A minibinder against the phosphohistidine phosphatase SixA

The starting design is a 91-residue minibinder that lays its second and third helices against a helix and the neighbouring loops of SixA, a phosphohistidine phosphatase from Wenzhouxiangella. Every structure and binding outcome here comes from prediction, and none has been measured.

Target: MKLWLLRHASAEDRAPSGRDEDRRLTVSGRRTCHDLQAWIREYAEPLPGRILVSPAQRTLETSRTALGHLDFPPAVIEPGLWNASVGDLVKLVDQASAETSSLMLIGHNPGLEGLVRWLGGQLPVVGMKAGSLVILELPLPPAPERARTVAAFQPTDST

Starting binder: QDYEYYYDFARDIKKAGLDFSEKQLYALLEVVQFLFYYFPGMTYKSFRKKLKALLKSNAKYLKKKGIKLTEKKMDKIVEFVYKKGKEYFKP

Structure prediction before any mutation:
């Protein structure tokens, strides 16, 4: 199974509403999304057959901005990605594996970074910055220390 | 920005005969925003196909937010977003 893990791009510290779920992307976060879109075009691998996105504004905007001009399937809003634990994410991956061999999750740290580490994928020392994409290959069902990182995108200037 | 057009959207969609609560309109906007990058150069037939697929893929989420998608309601949403969506949603 191919598993694409996308942490939302850099977001403002506060939303006008004062609610965390309403925080929007920064200018640099949107630039990261455009860089990521270009990177995905050059990567030249099959796109995910299914995309799950957290209902937070920053994850929705990341999905819209980074994937909007690519031939991805419709993104599905998955409330279980909102502040998901590693255990929640493993369960989501296992459930989705019955329907696709290639999955993208668009979510949050620390859950996404923890999932990469739990699966045995490689990360930089700094972990998953905001707007980072990690692509894993793993056997099914998901198990600890059985995955490998096959590709990654990292923002160079902001997180 | 994501909600700057909310008031105009809410007013106009109600005029189009779609009576949604505030919670329902937020959920609908969360879903339909994924398609706004496709407006330039897209035919109505292609737009209709993509937006119906997007709505159906999110039917469970929309139902949890109080929106039951019927074919009639989807057709009204598609027609409204095609005619008016460019006014609210810019790349």
């Amino acid at each position: 199974m191919k598993l694409w893990l996308l942490r939302h791009a850099s977001a403002e510290d506060r939303a006008p509403s004062g609610r965390d779920e309403d925080r929007r992307l920064t200018v640099s976060g949107r630039r990261t999304c455009h860089d990521l879109q270009a990177w995905i075009r050059e990567y030249a691998e099959p796109l995910p057959g299914r995309i799950l996105v957290s209902p937070a504004q920053r994850t929705l905007e990341t999905s819209r901005t980074a994937l909007g001009h690519l031939d991805f399937p419709p993104a599905v809003i998955e409330p279980g990605l909102w502040n998901a634990s590693v255990g929640d994410l493993v369960k989501l991956v296992d459930q989705a594996s019955a329907e696709t061999s290639s999955l993208m999750l668009i979510g949050h740290n620390p859950g996404l970074e923890g999932l990469v580490r739990w699966l045995g994928g490689q990360l930089p020392v700094v972990g998953m910055k905001a707007g980072s994409l990690v692509i894993l290959e793993l056997p099914l069902p998901p198990a600890p220390e059985r995955a490998r990182t096959v590709a990654a995108f990292q923002p160079t200037d902001s997180t | 920005q994501d909600y700057e057009y909310y008031y105009d959207f809410a007013r106009d969609i109600k005029k189009a005969g779609l009576d949604f609560s505030e919670k329902q309109l937020y959920a609908l906007l969360e879903v339909v925003q994924f398609l706004f990058y496709y407006f330039p150069g897209m035919t109505y037939k292609s737009f209709r196909k993509k937006l119906k697929a997007l709505l159906k893929s999110n039917a469970k989420y929309l139902k949890k937010k109080g929106i039951k998608l019927t074919e009639k309601k989807m057709d009204k949403i598609v027609e409204f977003v095609y005619k008016k969506g460019k006014e609210y949603f810019k790349p």

On the binder's second helix, E30 and F34 rest against target L60, while Q33, F34 and the nearby loop residue Y37 gather around target R64. Binder D2 forms a salt bridge with that same arginine. From the third helix, L54 and Y61 cover the target loop running from P74 to P79, and N58 hydrogen-bonds to its backbone. This design is the current lead until a variant outdoes it.

Round 1 tries E30Q/N58Q, changing the glutamate on target L60 and the asparagine bonded to the backbone of target A75 and I77. Carrying this pair, the binder is predicted to interact more weakly than the current lead. No reliable pose emerges. A longer amide at 58 could overshoot its backbone partners, but this round cannot separate the two substitutions.

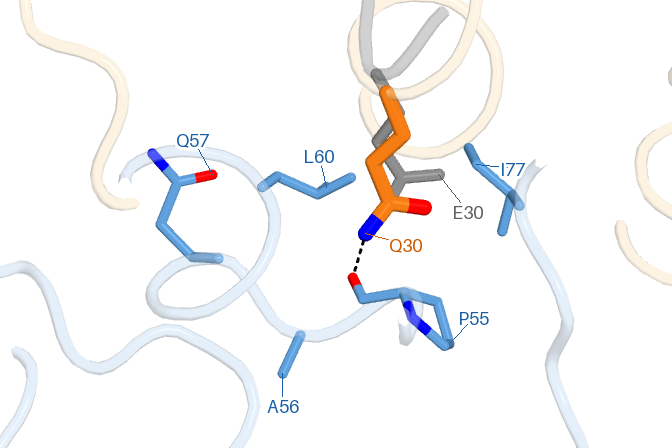
Binder E30Q near target P55, Q57 and L60, with the old side chain gray, the new one orange and target residues blue. The close-ups each come from a single predicted structure, whose polar contacts are dashed; some don't hold up in repeat predictions, and the text doesn't count them.

Round 2 makes A53E/N58F on the third helix, where A53 grazes target P74 and N58 holds the loop backbone. The pair weakens the modelled interaction, and the binder cannot be placed with confidence. Phenylalanine has no way to make the amide's hydrogen bonds, which is a plausible cause, though the new charge at 53 may contribute.

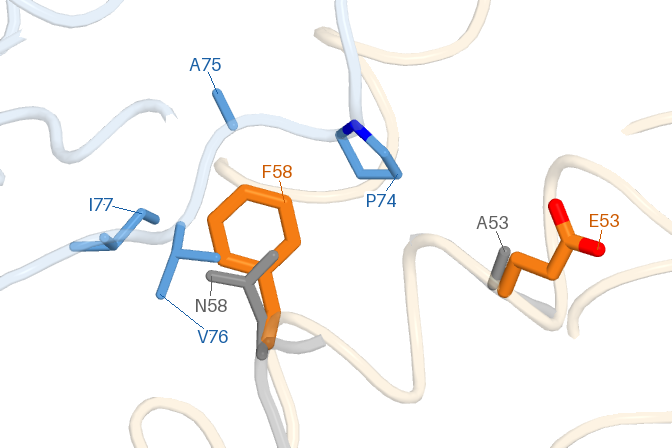
Binder A53E/N58F, overlaid on the earlier pose, beside target P74 through I77.

Round 3 tests Q33A/Y37F. Binder Q33 hydrogen-bonds to target R64, and Y37 lies against target R64 and H69. This variant is a weaker predicted binder than the current lead, with no dependable pose. Both substitutions strip polar groups from around the arginine, so either might be responsible.

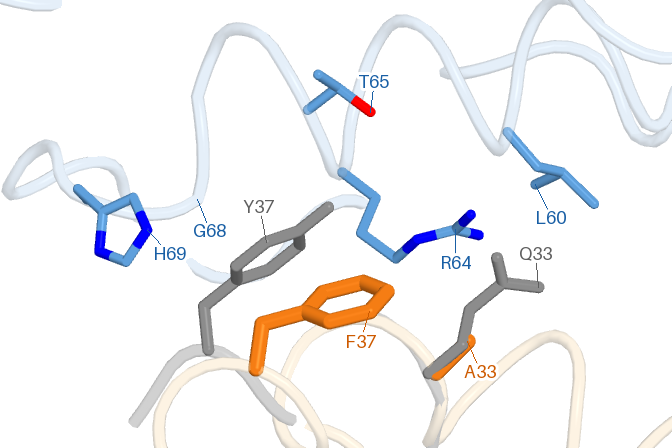
Binder Q33A/Y37F, overlaid on the earlier pose, with target L60, R64 and H69.

Round 4 brings D2K/S57M. Binder D2 pairs with target R64, touches R24 and sits near the like-charged E61, while binder S57 brushes target P74 and V76. With these substitutions, the computed interaction is weaker than the lead's, and the pose is uncertain. Lysine between two arginines would presumably trade a salt bridge for repulsion, although the bulkier methionine could also be at fault.

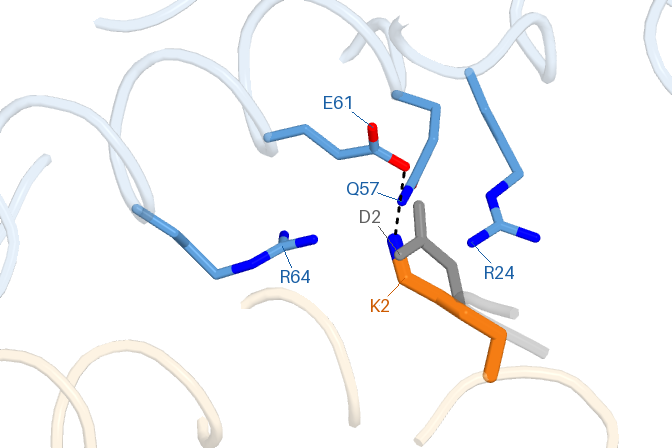
Binder D2K among target R24, Q57, E61 and R64.

Round 5 makes D2E alone, lengthening the partner of target R64 while keeping its charge. This leaves the predicted interaction about where it was, and the lead stands. The glutamate now lies against target D22, another acid, without the salt bridge, and binder Q33 stops packing against target R64. That salt bridge therefore seems dispensable.

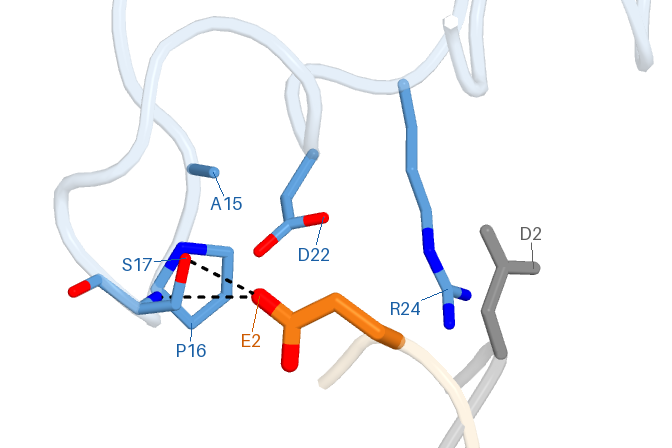
Binder D2E near target D22 and R24, with the earlier binder overlaid on the new pose.

Round 6 takes E30Q by itself, at the position resting on target L60. The variant is predicted to be a far stronger binder and becomes the current lead. Q30 keeps the leucine contact and adds a hydrogen bond to the backbone of target P55. An amide can donate to a backbone carbonyl where a carboxylate cannot, and it probably costs less to bury beside a leucine. In hindsight, N58Q is the likely culprit in round 1.

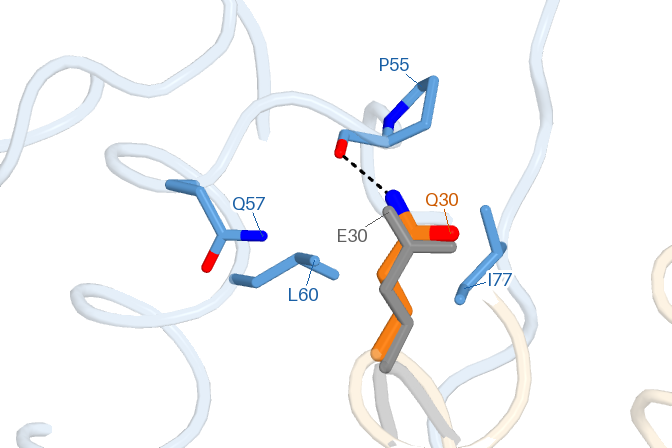
Binder E30Q with target P55, Q57, L60 and I77.

Round 7 puts L54M onto this lead, at the leucine touching target P74. With methionine there, modelled binding roughly matches the lead's, so leucine stays. M54 still meets the proline, while binder F34 shifts from target L60 to S63. Either hydrophobic side chain seems able to cover the proline ring.

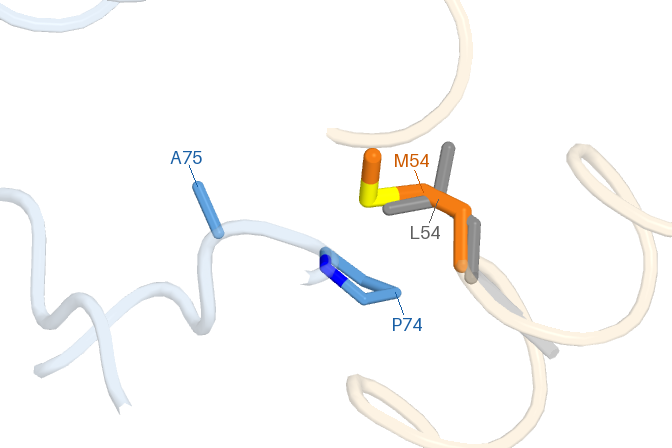
Binder L54M beside target P74 and A75.

Round 8 tries Y26R/Q33L. Binder Y26 hydrogen-bonds to target D22 and Q57, and binder Q33 to target R64. The pair greatly weakens the predicted interaction, leaving no trustworthy pose. Leucine cannot accept a hydrogen bond from the arginine through its side chain, and R26 would bring positive charge to a surface that already carries arginines. Either could explain the loss.

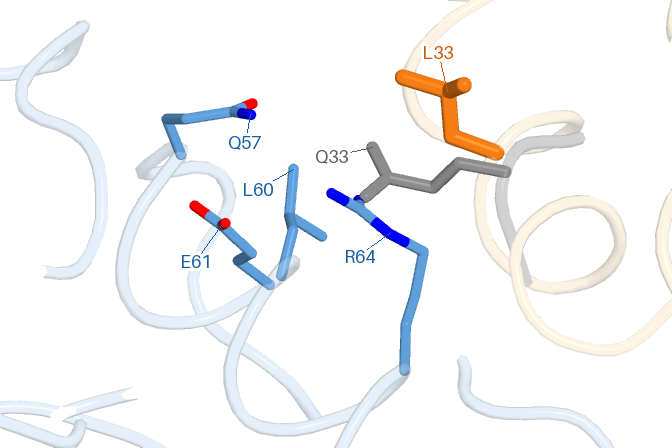
Binder Q33L among target Q57, L60, E61 and R64.

Round 9 combines Q33S/Y38G. Binder Q33 engages target R64, while binder Y38 lies on target G68 and bonds to the backbone of G68 and L70. The variant is expected to bind more weakly than the current lead. Serine preserves both the hydrogen bond and the packing with the arginine, whereas glycine only skims target H69. That suggests the missing tyrosine matters, though it is not tested alone.

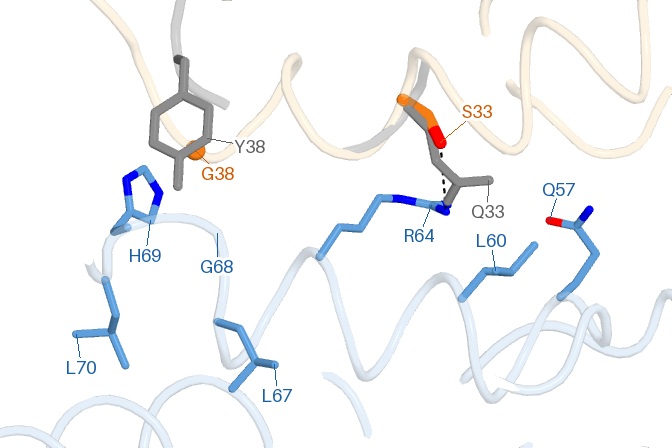
Binder Q33S/Y38G with target R64, G68, H69 and L70.

Round 10 makes Y26F/N58M, at the tyrosine bonded to target D22 and Q57 and the asparagine bonded to target A75 and I77. Carrying both, the binder has a far weaker computed interaction than the lead and finds no convincing placement. Neither replacement can reproduce the original hydrogen bonds, a likely reason, but their shares of the loss are unknown.

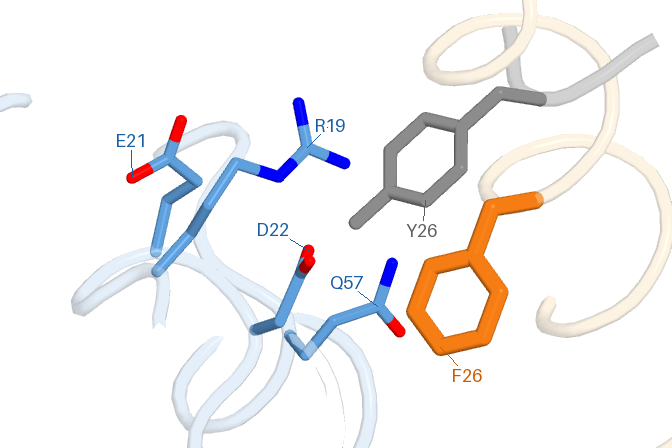
Binder Y26F, overlaid on the earlier pose, near target E21, D22 and Q57.

Round 11 tests E4P/Y61A. Binder E4 just reaches target R24, and binder Y61 spreads across target P55, I77 and P79. These substitutions sharply weaken predicted binding, and the pose is unresolved. Alanine would leave that nonpolar patch uncovered, and proline might also disturb the start of the binder's first helix.

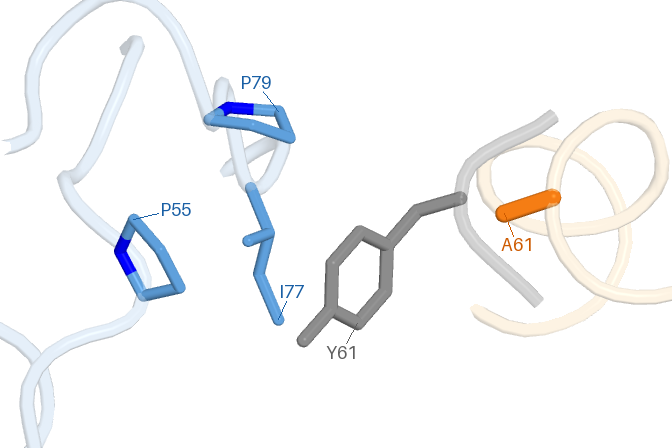
Binder Y61A, overlaid on the earlier pose, with target P55, I77 and P79.

Round 12 changes the chain ends with Q1S/K90G. Binder Q1 grazes target R24, and binder K90 has no consistent partner. The variant is essentially no different in predicted binding and is not kept. S1 makes the same glancing contact and G90 has no lasting one, as fits two peripheral positions.

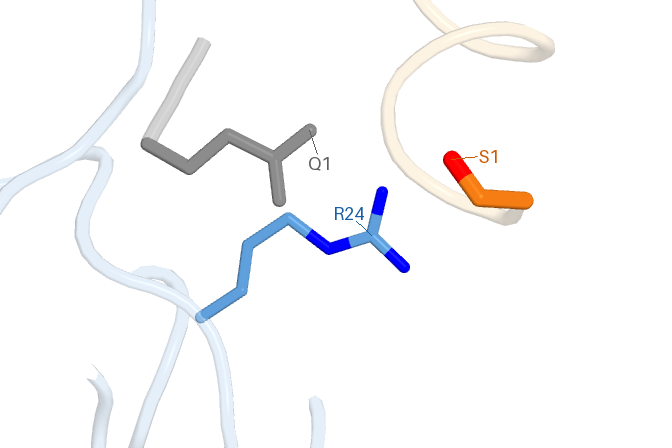
Binder Q1S beside target R24, with the earlier binder overlaid on the new pose.

Round 13 makes S57A, where serine lightly touches target P74 and V76. With alanine, the binder forms a stronger modelled interaction, and the current lead now carries E30Q/S57A. The contacts remain just as light, so they do not explain the gain. Alanine's preference for helices may steady the segment bearing binder N58.

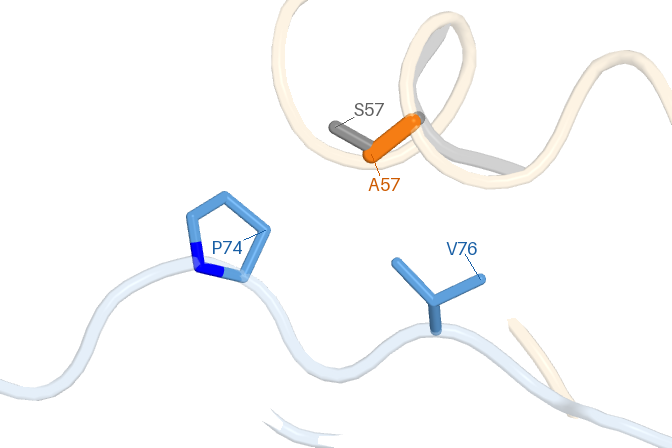
Binder S57A next to target P74 and V76.

Round 14 tries F34L/F36M. Binder F34 sits among target L60, R64, A75 and I77, while binder F36 makes no persistent contact. The pair strengthens the predicted interaction and joins the lead. L34 keeps to target L60 and I77, and M36 still has no regular partner. Binder Q33 gains a hydrogen bond to target Q57 while giving up its packing on R64. The smaller leucine may let the helix settle differently, but the credit belongs to the pair.

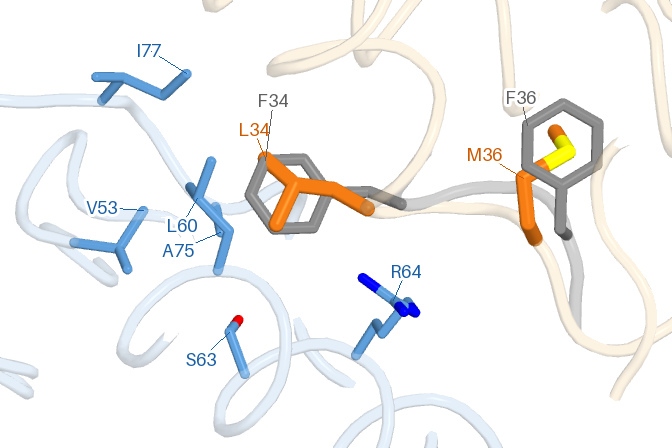
Binder F34L/F36M with target L60, R64, A75 and I77.

Round 15 tests Q30H/L34I. Both binder residues lie on target L60, with Q30 also bonded to target P55 and L34 touching target I77. The variant is a weaker predicted binder, so the lead holds. Histidine keeps the backbone bond and adds packing on target P55, isoleucine adds target A75, and binder Y38 gains a bond to the backbone of target R64. These contacts do not account for the decline. A rigid ring or a beta-branched side chain may simply sit less comfortably in this helix.

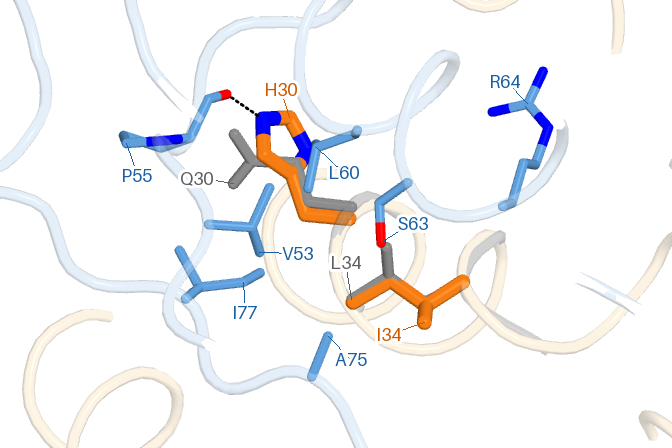
Binder Q30H/L34I with target P55, L60, A75 and I77.

The best design overall carries E30Q/F34L/F36M/S57A. It is predicted to bind far better than the start, and its interface is modelled with confidence.

Final binder: QDYEYYYDFARDIKKAGLDFSEKQLYALLQVVQLLMYYFPGMTYKSFRKKLKALLKANAKYLKKKGIKLTEKKMDKIVEFVYKKGKEYFKP

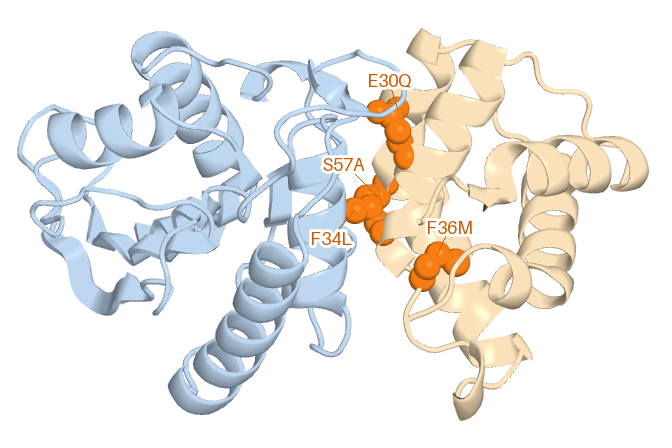
The final complex, with the target pale blue, the binder pale orange and side chains that differ from the start as orange spheres.

What the predictions favor against SixA is neutral amides that meet exposed backbone, set among hydrophobic contacts. The clearest case is binder Q30, which bonds to target P55 beside L60 and does far better than glutamate. Binder position 58 appears to need asparagine for the backbone of target A75 and I77, since every variant replacing it fares worse, though always alongside another substitution. Hydrogen-bonding side chains at binder 26 and 33, facing target D22, Q57 and R64, have similar support from paired changes.

For packing, the predictions favor leucine at binder 34 against target L60 and I77, at least together with M36, and tyrosine at binder 61 over target I77 and P79. Leucine or methionine serves at binder 54, and alanine is preferred to serine at 57. The chain ends tolerate some changes but offer no predicted gain. The things to avoid are a negative charge at binder 30 and, on the less certain evidence of pairs, hydrophobic replacements for the hydrogen-bonding residues, lysine at 2, histidine at 30 with isoleucine at 34, and cutting back the tyrosines at 38 or 61.